Antibody Fv design against a NifU family protein

Target, a NifU family protein from Chlorobiota bacterium: MNNDNVIERIQSILSQIRPTLKKDGGDIEFVRYEEDIGVVEVRFLGQCAQCPMQLMTLRAGVERWLLAGIPSLKRIEAVR

Starting Fv (heavy chain H: and light chain L:, each numbered sequentially; unprefixed residues are the target's): VH: EVQLVESGGGLVQPGGSLRLSCAASGFTLRNTPMSWVRQAPGKGLEWVATIFTDEDDKYYLDSVKGRFTISRDSSKNTLYLQMNSLRAEDTAVYYCAPGTAREDDYWGQGTLVTVSS VL: DIQMTQSPSSLSASVGDRVTITCKASQNILELLAWYQQKPGKAPKTLIYLASNLQTGVPSRFSGSGSGTDFTLTISSLQPEDFATYFCLQELSGSPTFGQGTKVEIK

Predicted structure:
């Protein structure tokens, strides 16, 4: 799978998750894909950062979905 | 070939402690989310804990929070579950498994923990 | 917590039958559902991930469908080696939860 196809799939998965995040006043954006190490950088936005328990739960679900949907990924990284 | 081997189970009294180990081979444990899943005799499956590749990113079943600690030692390619303040309802076979369902996932064969007086 | 309810709890079927097992989530879990098979005395084995993706080495008679709250595992033509207990698992939350299981028995 080439780099553009992986990024397209990441964006597709994120677009499906985004409505759930927006219900709680949050959002998520794709930052970059580091193909050689299998890392996706994402940024969590909005008010969910004020509740650490909710942020941890949202991160777990996002990471599980991305890892399951994209075999080349090893982890996500939440950046600021 | 991927292999997960659990050990450290046994008979322990209520209030006691055990540490379970899961030795991994055929892949690098540090790069993979890992979970413990348990099954009481004759019962269904119950997720217990997950650790992601970020060592601070840990999640626990509510009934074990504060009593169980999931960890890994990357130098030994081994996952751990430290179980303190054990109760009778913790009696189960404990499986080591990947933290998310993916292509090519494998489970260990389990280790039995019996908590009884 | 997200509750997963499987139906039926058990069923008896003959070799060659079409078998359908359902799983309902108490809230939207998108497509983050996996199906597992467990034979007596053995560890569980992944059949399906992301609701519909067949795990490597799983026969094509197994299929999964659904999204949101309603999910189905189908065995199109039951074989002798398919007599086992089947579990669904939601993975959307930080605390994944299994359904209670469905035991598939011969006759």
């Amino acid at each position: 799978m080439n780099n553009d196809n992986v990024i397209e799939r990441i964006q597709s998965i994120l677009s499906q998750i985004r409505p759930t995040l927006k219900k709680d006043g949050g959002d998520i954006e794709f930052v970059r894909y580091e193909e050689d190490i299998g890392v996706v950088e994402v940024r969590f936005l909005g008010q969910c950062a004020q509740c650490p328990m909710q942020l941890m739960t949202l991160r777990a679900g996002v990471e599980r979905w991305l890892l399951a949907g994209i075999p080349s990924l090893k982890r996500i990284e939440a950046v600021r | 070939e991927v292999q997960l081997v659990e050990s450290g189970g046994g008979l322990v009294q209520p209030g006691g402690s055990l540490r379970l180990s899961c030795a991994a081979s055929g892949f690098t444990l540090r790069n993979t989310p890992m979970s413990w899943v348990r099954q009481a005799p004759g019962k269904g499956l119950e997720w217990v804990a997950t650790i992601f590749t970020d060592e601070d990113d840990k999640y626990y079943l509510d009934s074990v929070k504060g009593r169980f600690t999931i960890s890994r030692d990357s130098s030994k390619n081994t996952l751990y579950l430290q179980m303190n303040s054990l109760r009778a309802e913790d009696t189960a076979v404990y499986y080591c498994a990947p933290g998310t369902a993916r292509e090519d996932d494998y489970w260990g064969q389990g280790t039995l923990v019996t908590v009884s007086s | 917590d997200i509750q997963m309810t499987q139906s039926p709890s058990s069923l008896s079927a003959s070799v060659g039958d079409r078998v359908t097992i359902t799983c309902k989530a108490s809230q939207n879990i998108l497509e983050l559902l996996a199906w597992y098979q467990q034979k007596p005395g053995k560890a569980p084995k992944t059949l399906i991930y992301l609701a519909s993706n067949l795990q490597t080495g799983v026969p094509s008679r197994f299929s999964g469908s659904g999204s949101g709250t309603d999910f189905t595992l189908t065995i199109s033509s039951l074989q002798p080696e398919d007599f086992a207990t089947y579990f669904c698992l939601q993975e959307l939350s930080g605390s994944p939860t299994f359904g209670q299981g469905t035991k598939v028995e011969i006759k």

All structures and binding effects described here are predicted by computation, not measured.

Trial 1. Against the target, H:Thr50Gly with H:Ala101Tyr makes for a much worse predicted binder than the starting design, the first reference. H:Thr50 in CDR-H2 hydrogen-bonds to Arg64, and H:Ala101 in CDR-H3 grazes Ala68. The variant cannot be placed reliably. Losing the hydroxyl or adding a bulky ring could be responsible.

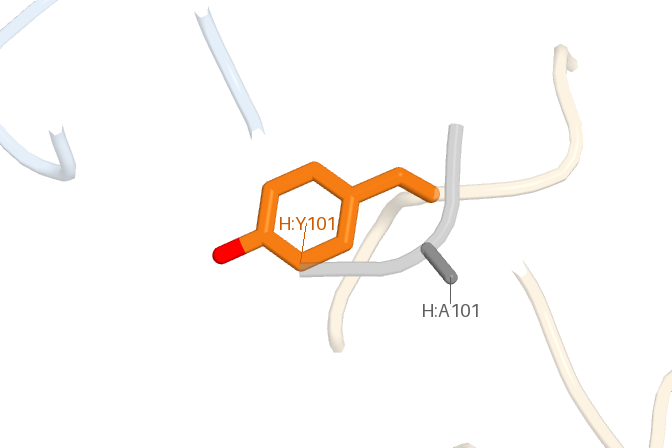
H:Ala101Tyr, with no target residue near enough to draw; close-ups show old side chains gray, new ones orange and target residues blue. Throughout, dashed lines are the polar contacts of just the one model drawn; some don't hold up in repeat predictions, and the text doesn't count them.

Trial 2. Binding after H:Phe52Asn and L:Pro96Tyr is predicted to be far weaker. In the reference, H:Phe52 in CDR-H2 lies against Ala60, Glu63 and Arg64, while L:Pro96 in CDR-L3 also meets Arg64. No dependable pose emerges, perhaps because both edits disturb the nonpolar surroundings of that arginine.

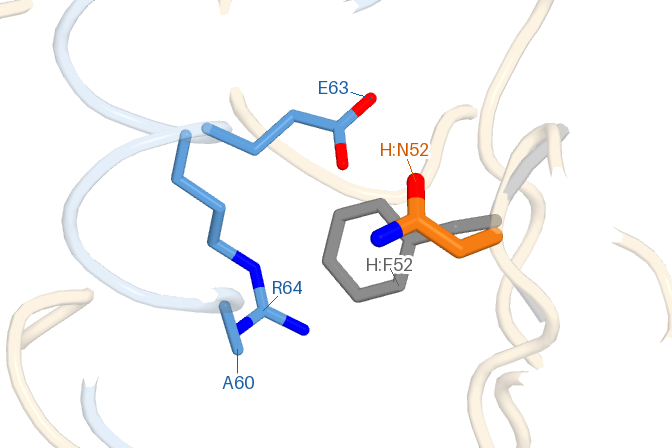
H:Phe52Asn overlaid on the reference pose, with Ala60, Glu63 and Arg64.

Trial 3. With H:Ala101Ile and L:Leu92Thr present, the binder's hold is expected to loosen greatly. H:Ala101 only brushes Ala68, as L:Leu92 in CDR-L3 does Thr57 and Gly61. Such light contacts do not explain why the pose becomes uncertain, though H:101 has now been enlarged in two unfavorable variants.

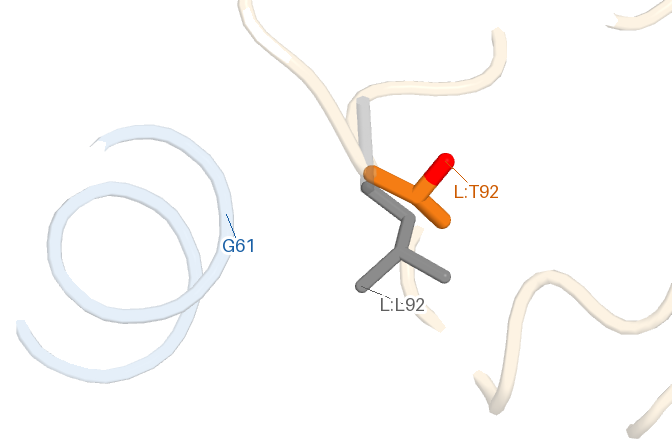
L:Leu92Thr overlaid on the reference pose, with Gly61.

Trial 4. Carrying H:Phe52Gly, H:Arg102Pro and L:Leu30Ile, the Fv is predicted to bind far more weakly than the reference. H:Arg102 in CDR-H3 hydrogen-bonds to the backbone of Leu67, Ile70, Pro71 and Leu73, which proline cannot do. Glycine removes the H:52 ring, and L:Leu30 in CDR-L1 ordinarily contacts Ile17 and Trp65. With no trustworthy pose, the effects cannot be separated.

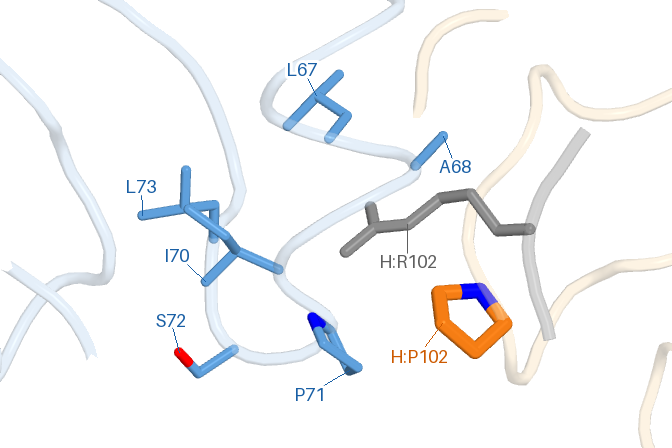
H:Arg102Pro overlaid on the reference pose, with the target stretch from Leu67 to Leu73.

Trial 5. H:Asn31Asp with H:Tyr59Asn makes for a much worse binder in the model. H:Asn31 in CDR-H1 rests against Lys74. H:Tyr59 in CDR-H2 covers Met56 and Ala60 and hydrogen-bonds to the Met56 backbone. The variant's position is unresolved; asparagine is plausibly too short and polar to replace that ring.

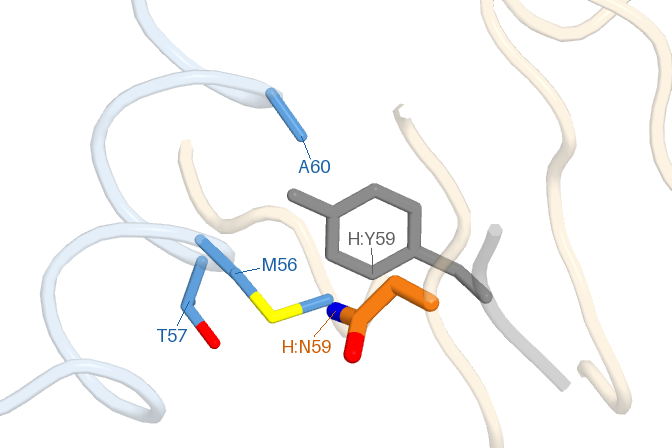
H:Tyr59Asn with Met56, Thr57 and Ala60.

Trial 6. Predicted binding after H:Asp54Ser and L:Glu31Ile is stronger. In CDR-L1, L:Glu31 only skims Gln16 and Trp65, whereas isoleucine packs against Trp65, a natural partner for a hydrophobic side chain. H:54 in CDR-H2 stays peripheral, trading a faint contact with Arg59 for one with Arg75. L:Leu32 gains Gly61, while H:Arg102 loses its bonds to Ile70 and Leu73. Better coverage of Trp65 is a likely, though untested, explanation. The variant becomes the reference.

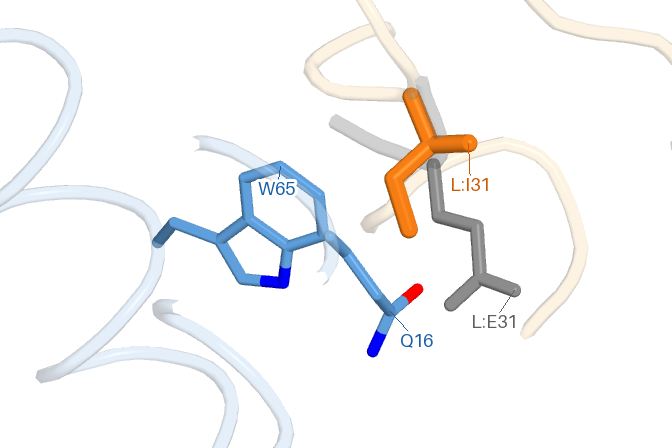
L:Glu31Ile with Gln16 and Trp65.

Trial 7. With L:Leu30Ile and L:Pro96Ile present, the modelled hold loosens sharply. The original residues contact Ile17 and Trp65, and Arg64, respectively, and the variant has no reliable pose. Both replacements are nonpolar, so shape may be the issue, especially where proline constrains CDR-L3.

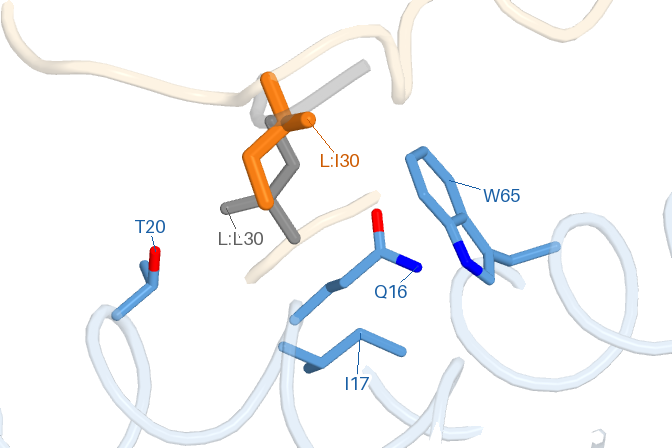
L:Leu30Ile with Gln16, Ile17, Thr20 and Trp65.

Trial 8. Carrying H:Asn31Glu and H:Thr100Trp, the Fv is expected to be a far weaker binder than the reference. H:Asn31 lies by Lys74, and H:Thr100 in CDR-H3 sits against Arg64. The model cannot settle on a pose. Glutamate could in principle pair with the lysine, but tryptophan may be too large to fit beside the Arg64 helix.

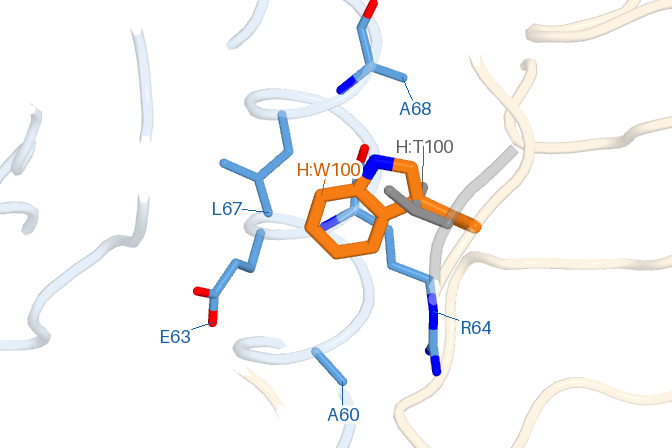
H:Thr100Trp overlaid on the reference pose, with Ala60, Glu63, Arg64, Leu67 and Ala68.

Trial 9. Together, H:Asn31Gln, H:Arg102Ser and L:Gly94Pro make for a worse predicted binder. Glutamine keeps the Lys74 contact. Serine retains Ala68 but gives up the arginine's packing and hydrogen bond with Leu67. Proline in CDR-L3 turns glancing contacts with Thr57 and Ala60 into packing, while H:Tyr59 loses Ala60. The losses may outweigh the new packing.

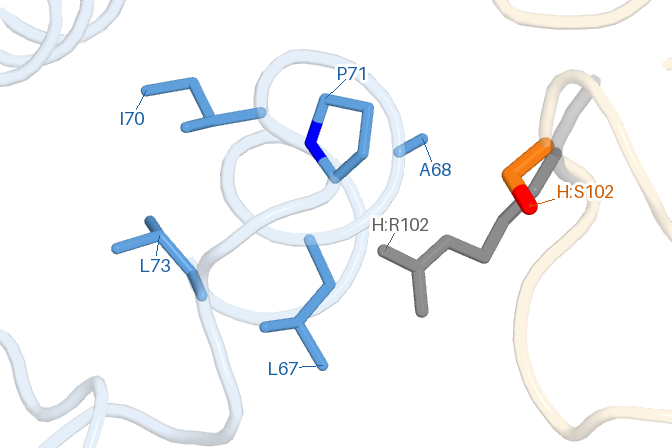
H:Arg102Ser with Leu67, Ala68, Ile70, Pro71 and Leu73.

Trial 10. Binding after H:Phe52Met, H:Tyr59Phe and H:Ala101Ser is computed to be stronger. Methionine keeps Glu63 and Arg64 and contacts Ala60 in place of Leu67. H:Phe59 adds Thr57 to Met56 and Ala60; the tyrosine hydroxyl makes no bond in the current reference, so it is probably expendable. H:Ser101 grazes Ala68 as alanine did. H:Thr53 gains a hydrogen bond to Glu63, and H:Asp57 no longer sits near that like charge, though H:Thr50 loses its Arg64 bond. A closer fit of CDR-H2 to the helix may explain the gain. All three edits enter the reference.

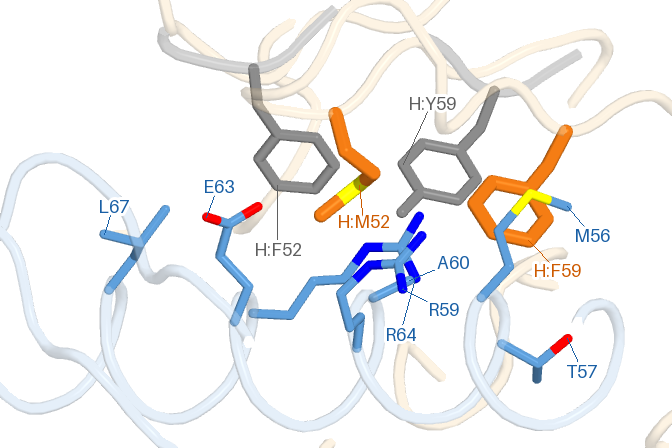
H:Phe52Met and H:Tyr59Phe with Met56, Thr57, Arg59, Ala60, Glu63, Arg64 and Leu67.

Trial 11. With H:Pro33Ser, H:Asp57Phe and H:Arg102Phe present, the hold is predicted to loosen greatly. H:Pro33 in CDR-H1 contacts Leu67, H:Asp57 in CDR-H2 forms a salt bridge with Arg59, and H:Arg102 bonds to the backbone of Leu67, Pro71 and Leu73. Phenylalanine can supply neither polar interaction. No credible pose results, and any of the edits could contribute.

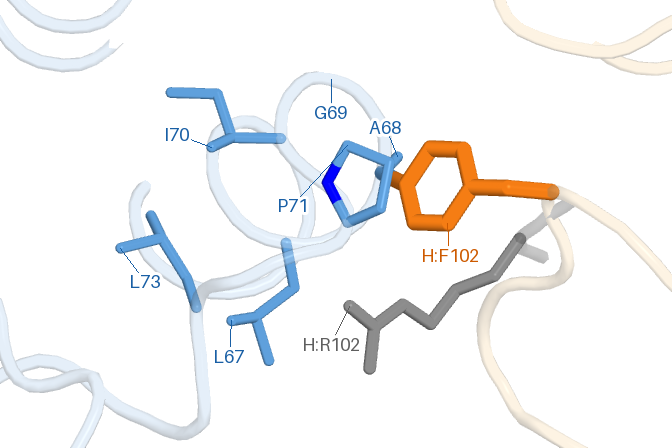
H:Arg102Phe with Leu67, Ala68, Gly69, Ile70, Pro71 and Leu73.

Trial 12. Carrying L:Leu30Ile and L:Ser93Thr, the Fv is predicted to bind about as well as the reference. Isoleucine keeps Trp65 and adds Ile17. In CDR-L3, threonine preserves the backbone hydrogen bond to Arg64, and L:Glu91 and L:Leu92 gain backbone bonds to Arg64 and Gly61. Heavy-chain losses, including the Arg59 salt bridge, may offset this. Neither edit is kept, but the tolerance of L:Ile30 points to its companion edits in trials 4 and 7.

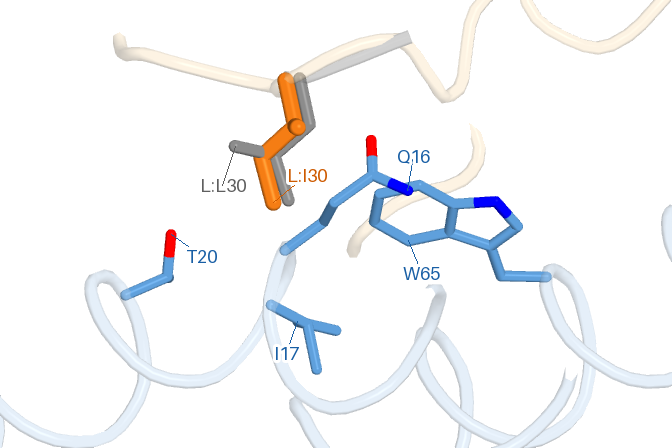
L:Leu30Ile with Gln16, Ile17, Thr20 and Trp65.

Trial 13. Against the target, H:Glu55Pro with L:Glu91Leu makes for a worse modelled binder. H:55 in CDR-H2 has no stable target contact either way. L:Leu91 packs against Arg64 and bonds to it through the backbone, where glutamate only brushed it. However, H:Thr53 loses Arg75 and H:Thr100 loses its bond to the Arg64 backbone. Proline may distort the loop, or the charge near Arg64 may be missed; the contacts do not decide.

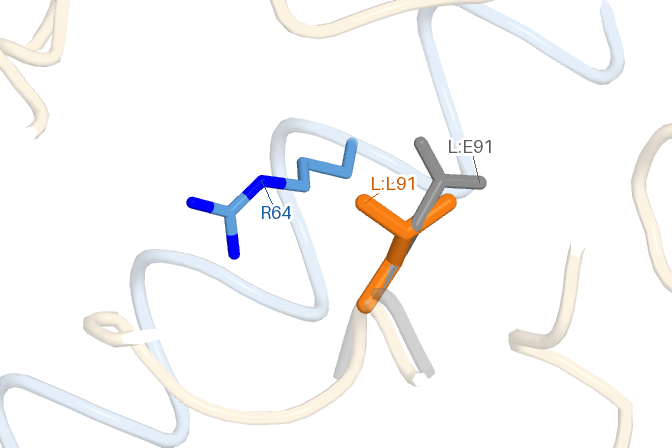
L:Glu91Leu with Arg64.

Trial 14. Binding after H:Thr100Val and L:Ser93Thr is expected to be stronger. Valine gives up the hydrogen bond to the Arg64 backbone but keeps the packing against Arg64 and Leu67, suggesting that a small nonpolar group suits this spot. L:Thr93 keeps its backbone bond and adds Thr57. L:Leu30 gains Ile17, L:Leu92 gains Leu58 and L:Glu91 bonds to Arg64, while the Arg59 salt bridge and the H:Arg102 bond to Leu67 disappear. Trial 12 hints that valine matters, without isolating it. Both edits join the reference.

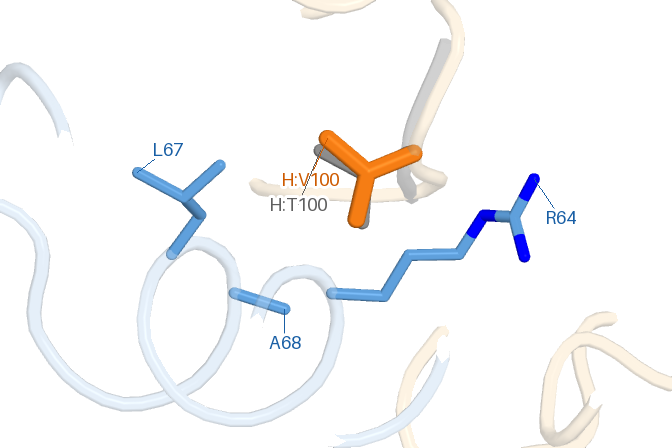
H:Thr100Val with Arg64, Leu67 and Ala68.

Trial 15. With H:Asn31Asp and H:Phe59Asn present, the computed hold loosens greatly. H:Asp31 trades the Arg75 contact for a salt bridge with Lys74, but H:Asn59 has no lasting target contact, abandoning Met56, Thr57 and Ala60. Contacts with Arg64, Ile17 and Leu58 are lost elsewhere. This echoes trial 5 and suggests that the salt bridge cannot compensate for the missing ring.

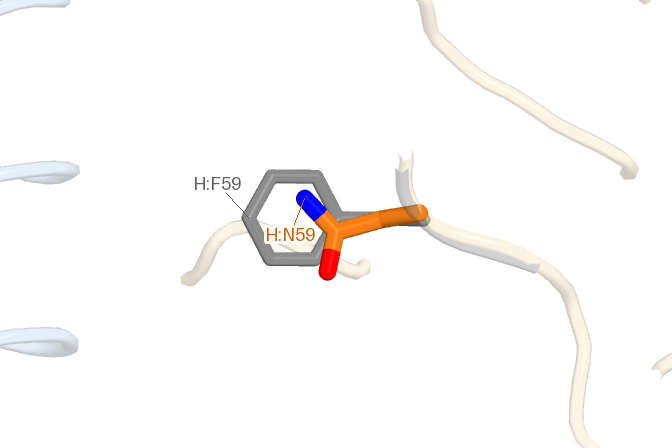
H:Phe59Asn, with the old binder overlaid on the new pose and no target residue near enough to draw.

Trial 16. Carrying H:Val100Thr and L:Leu92Phe, the Fv is predicted to be a weaker binder than the reference. Threonine contacts Arg64 and Leu67 without regaining its hydrogen bond. L:Phe92 only skims Thr20 and Gly61, losing leucine's Leu58 packing and backbone bond with Gly61. The Arg59 salt bridge returns, but L:Glu91 loses its Arg64 bond. The ring may unseat CDR-L3, and the unpaired hydroxyl may also cost something.

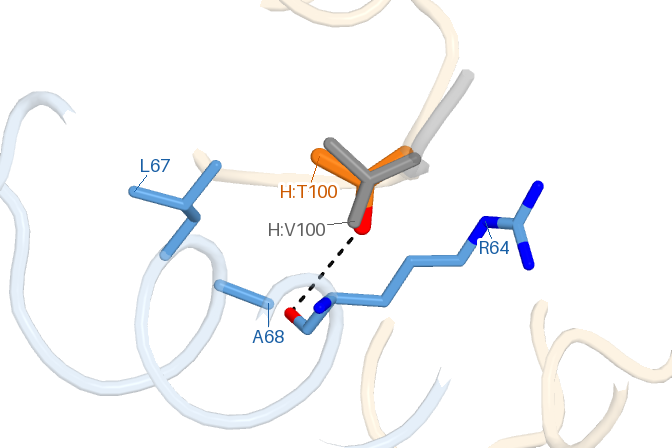
H:Val100Thr with Arg64, Leu67 and Ala68.

The best design is that of trial 14, predicted to bind far better than the start and with a confidently modelled interface. It carries H:Phe52Met, H:Asp54Ser, H:Tyr59Phe, H:Thr100Val, H:Ala101Ser, L:Glu31Ile and L:Ser93Thr.

Final sequence: VH: EVQLVESGGGLVQPGGSLRLSCAASGFTLRNTPMSWVRQAPGKGLEWVATIMTSEDDKFYLDSVKGRFTISRDSSKNTLYLQMNSLRAEDTAVYYCAPGVSREDDYWGQGTLVTVSS VL: DIQMTQSPSSLSASVGDRVTITCKASQNILILLAWYQQKPGKAPKTLIYLASNLQTGVPSRFSGSGSGTDFTLTISSLQPEDFATYFCLQELTGSPTFGQGTKVEIK

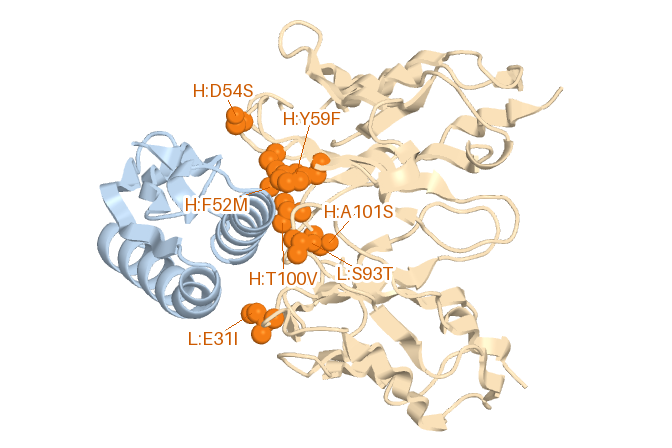
The final complex, target pale blue and binder pale orange, with side chains that differ from the start as orange spheres.

The predictions favor a largely nonpolar grip on the helical surface from Met56 to Ala68, centered on Arg64. That arginine takes hydrogen bonds from the backbone of H:Gly99, L:Glu91 and L:Thr93, and is enclosed by H:Met52, H:Val100 and L:Pro96. Met56, Thr57 and Ala60 suit an aromatic ring at H:59. Trp65 suits aliphatic residues at L:30, L:31, L:32 and L:50. L:Leu92 covers Leu58, H:Pro33 covers Leu67, and H:Thr53 supplies a hydroxyl for Glu63.

Since edits always come in combination, advice on single positions is inferred. The predictions favor keeping H:Arg102, L:Pro96 and L:Leu92, and avoiding bulk at H:100 and H:101, glycine or asparagine at H:52, and asparagine at H:59. Salt bridges to Arg59 or Lys74 appear to be a poor trade for packing along the helix.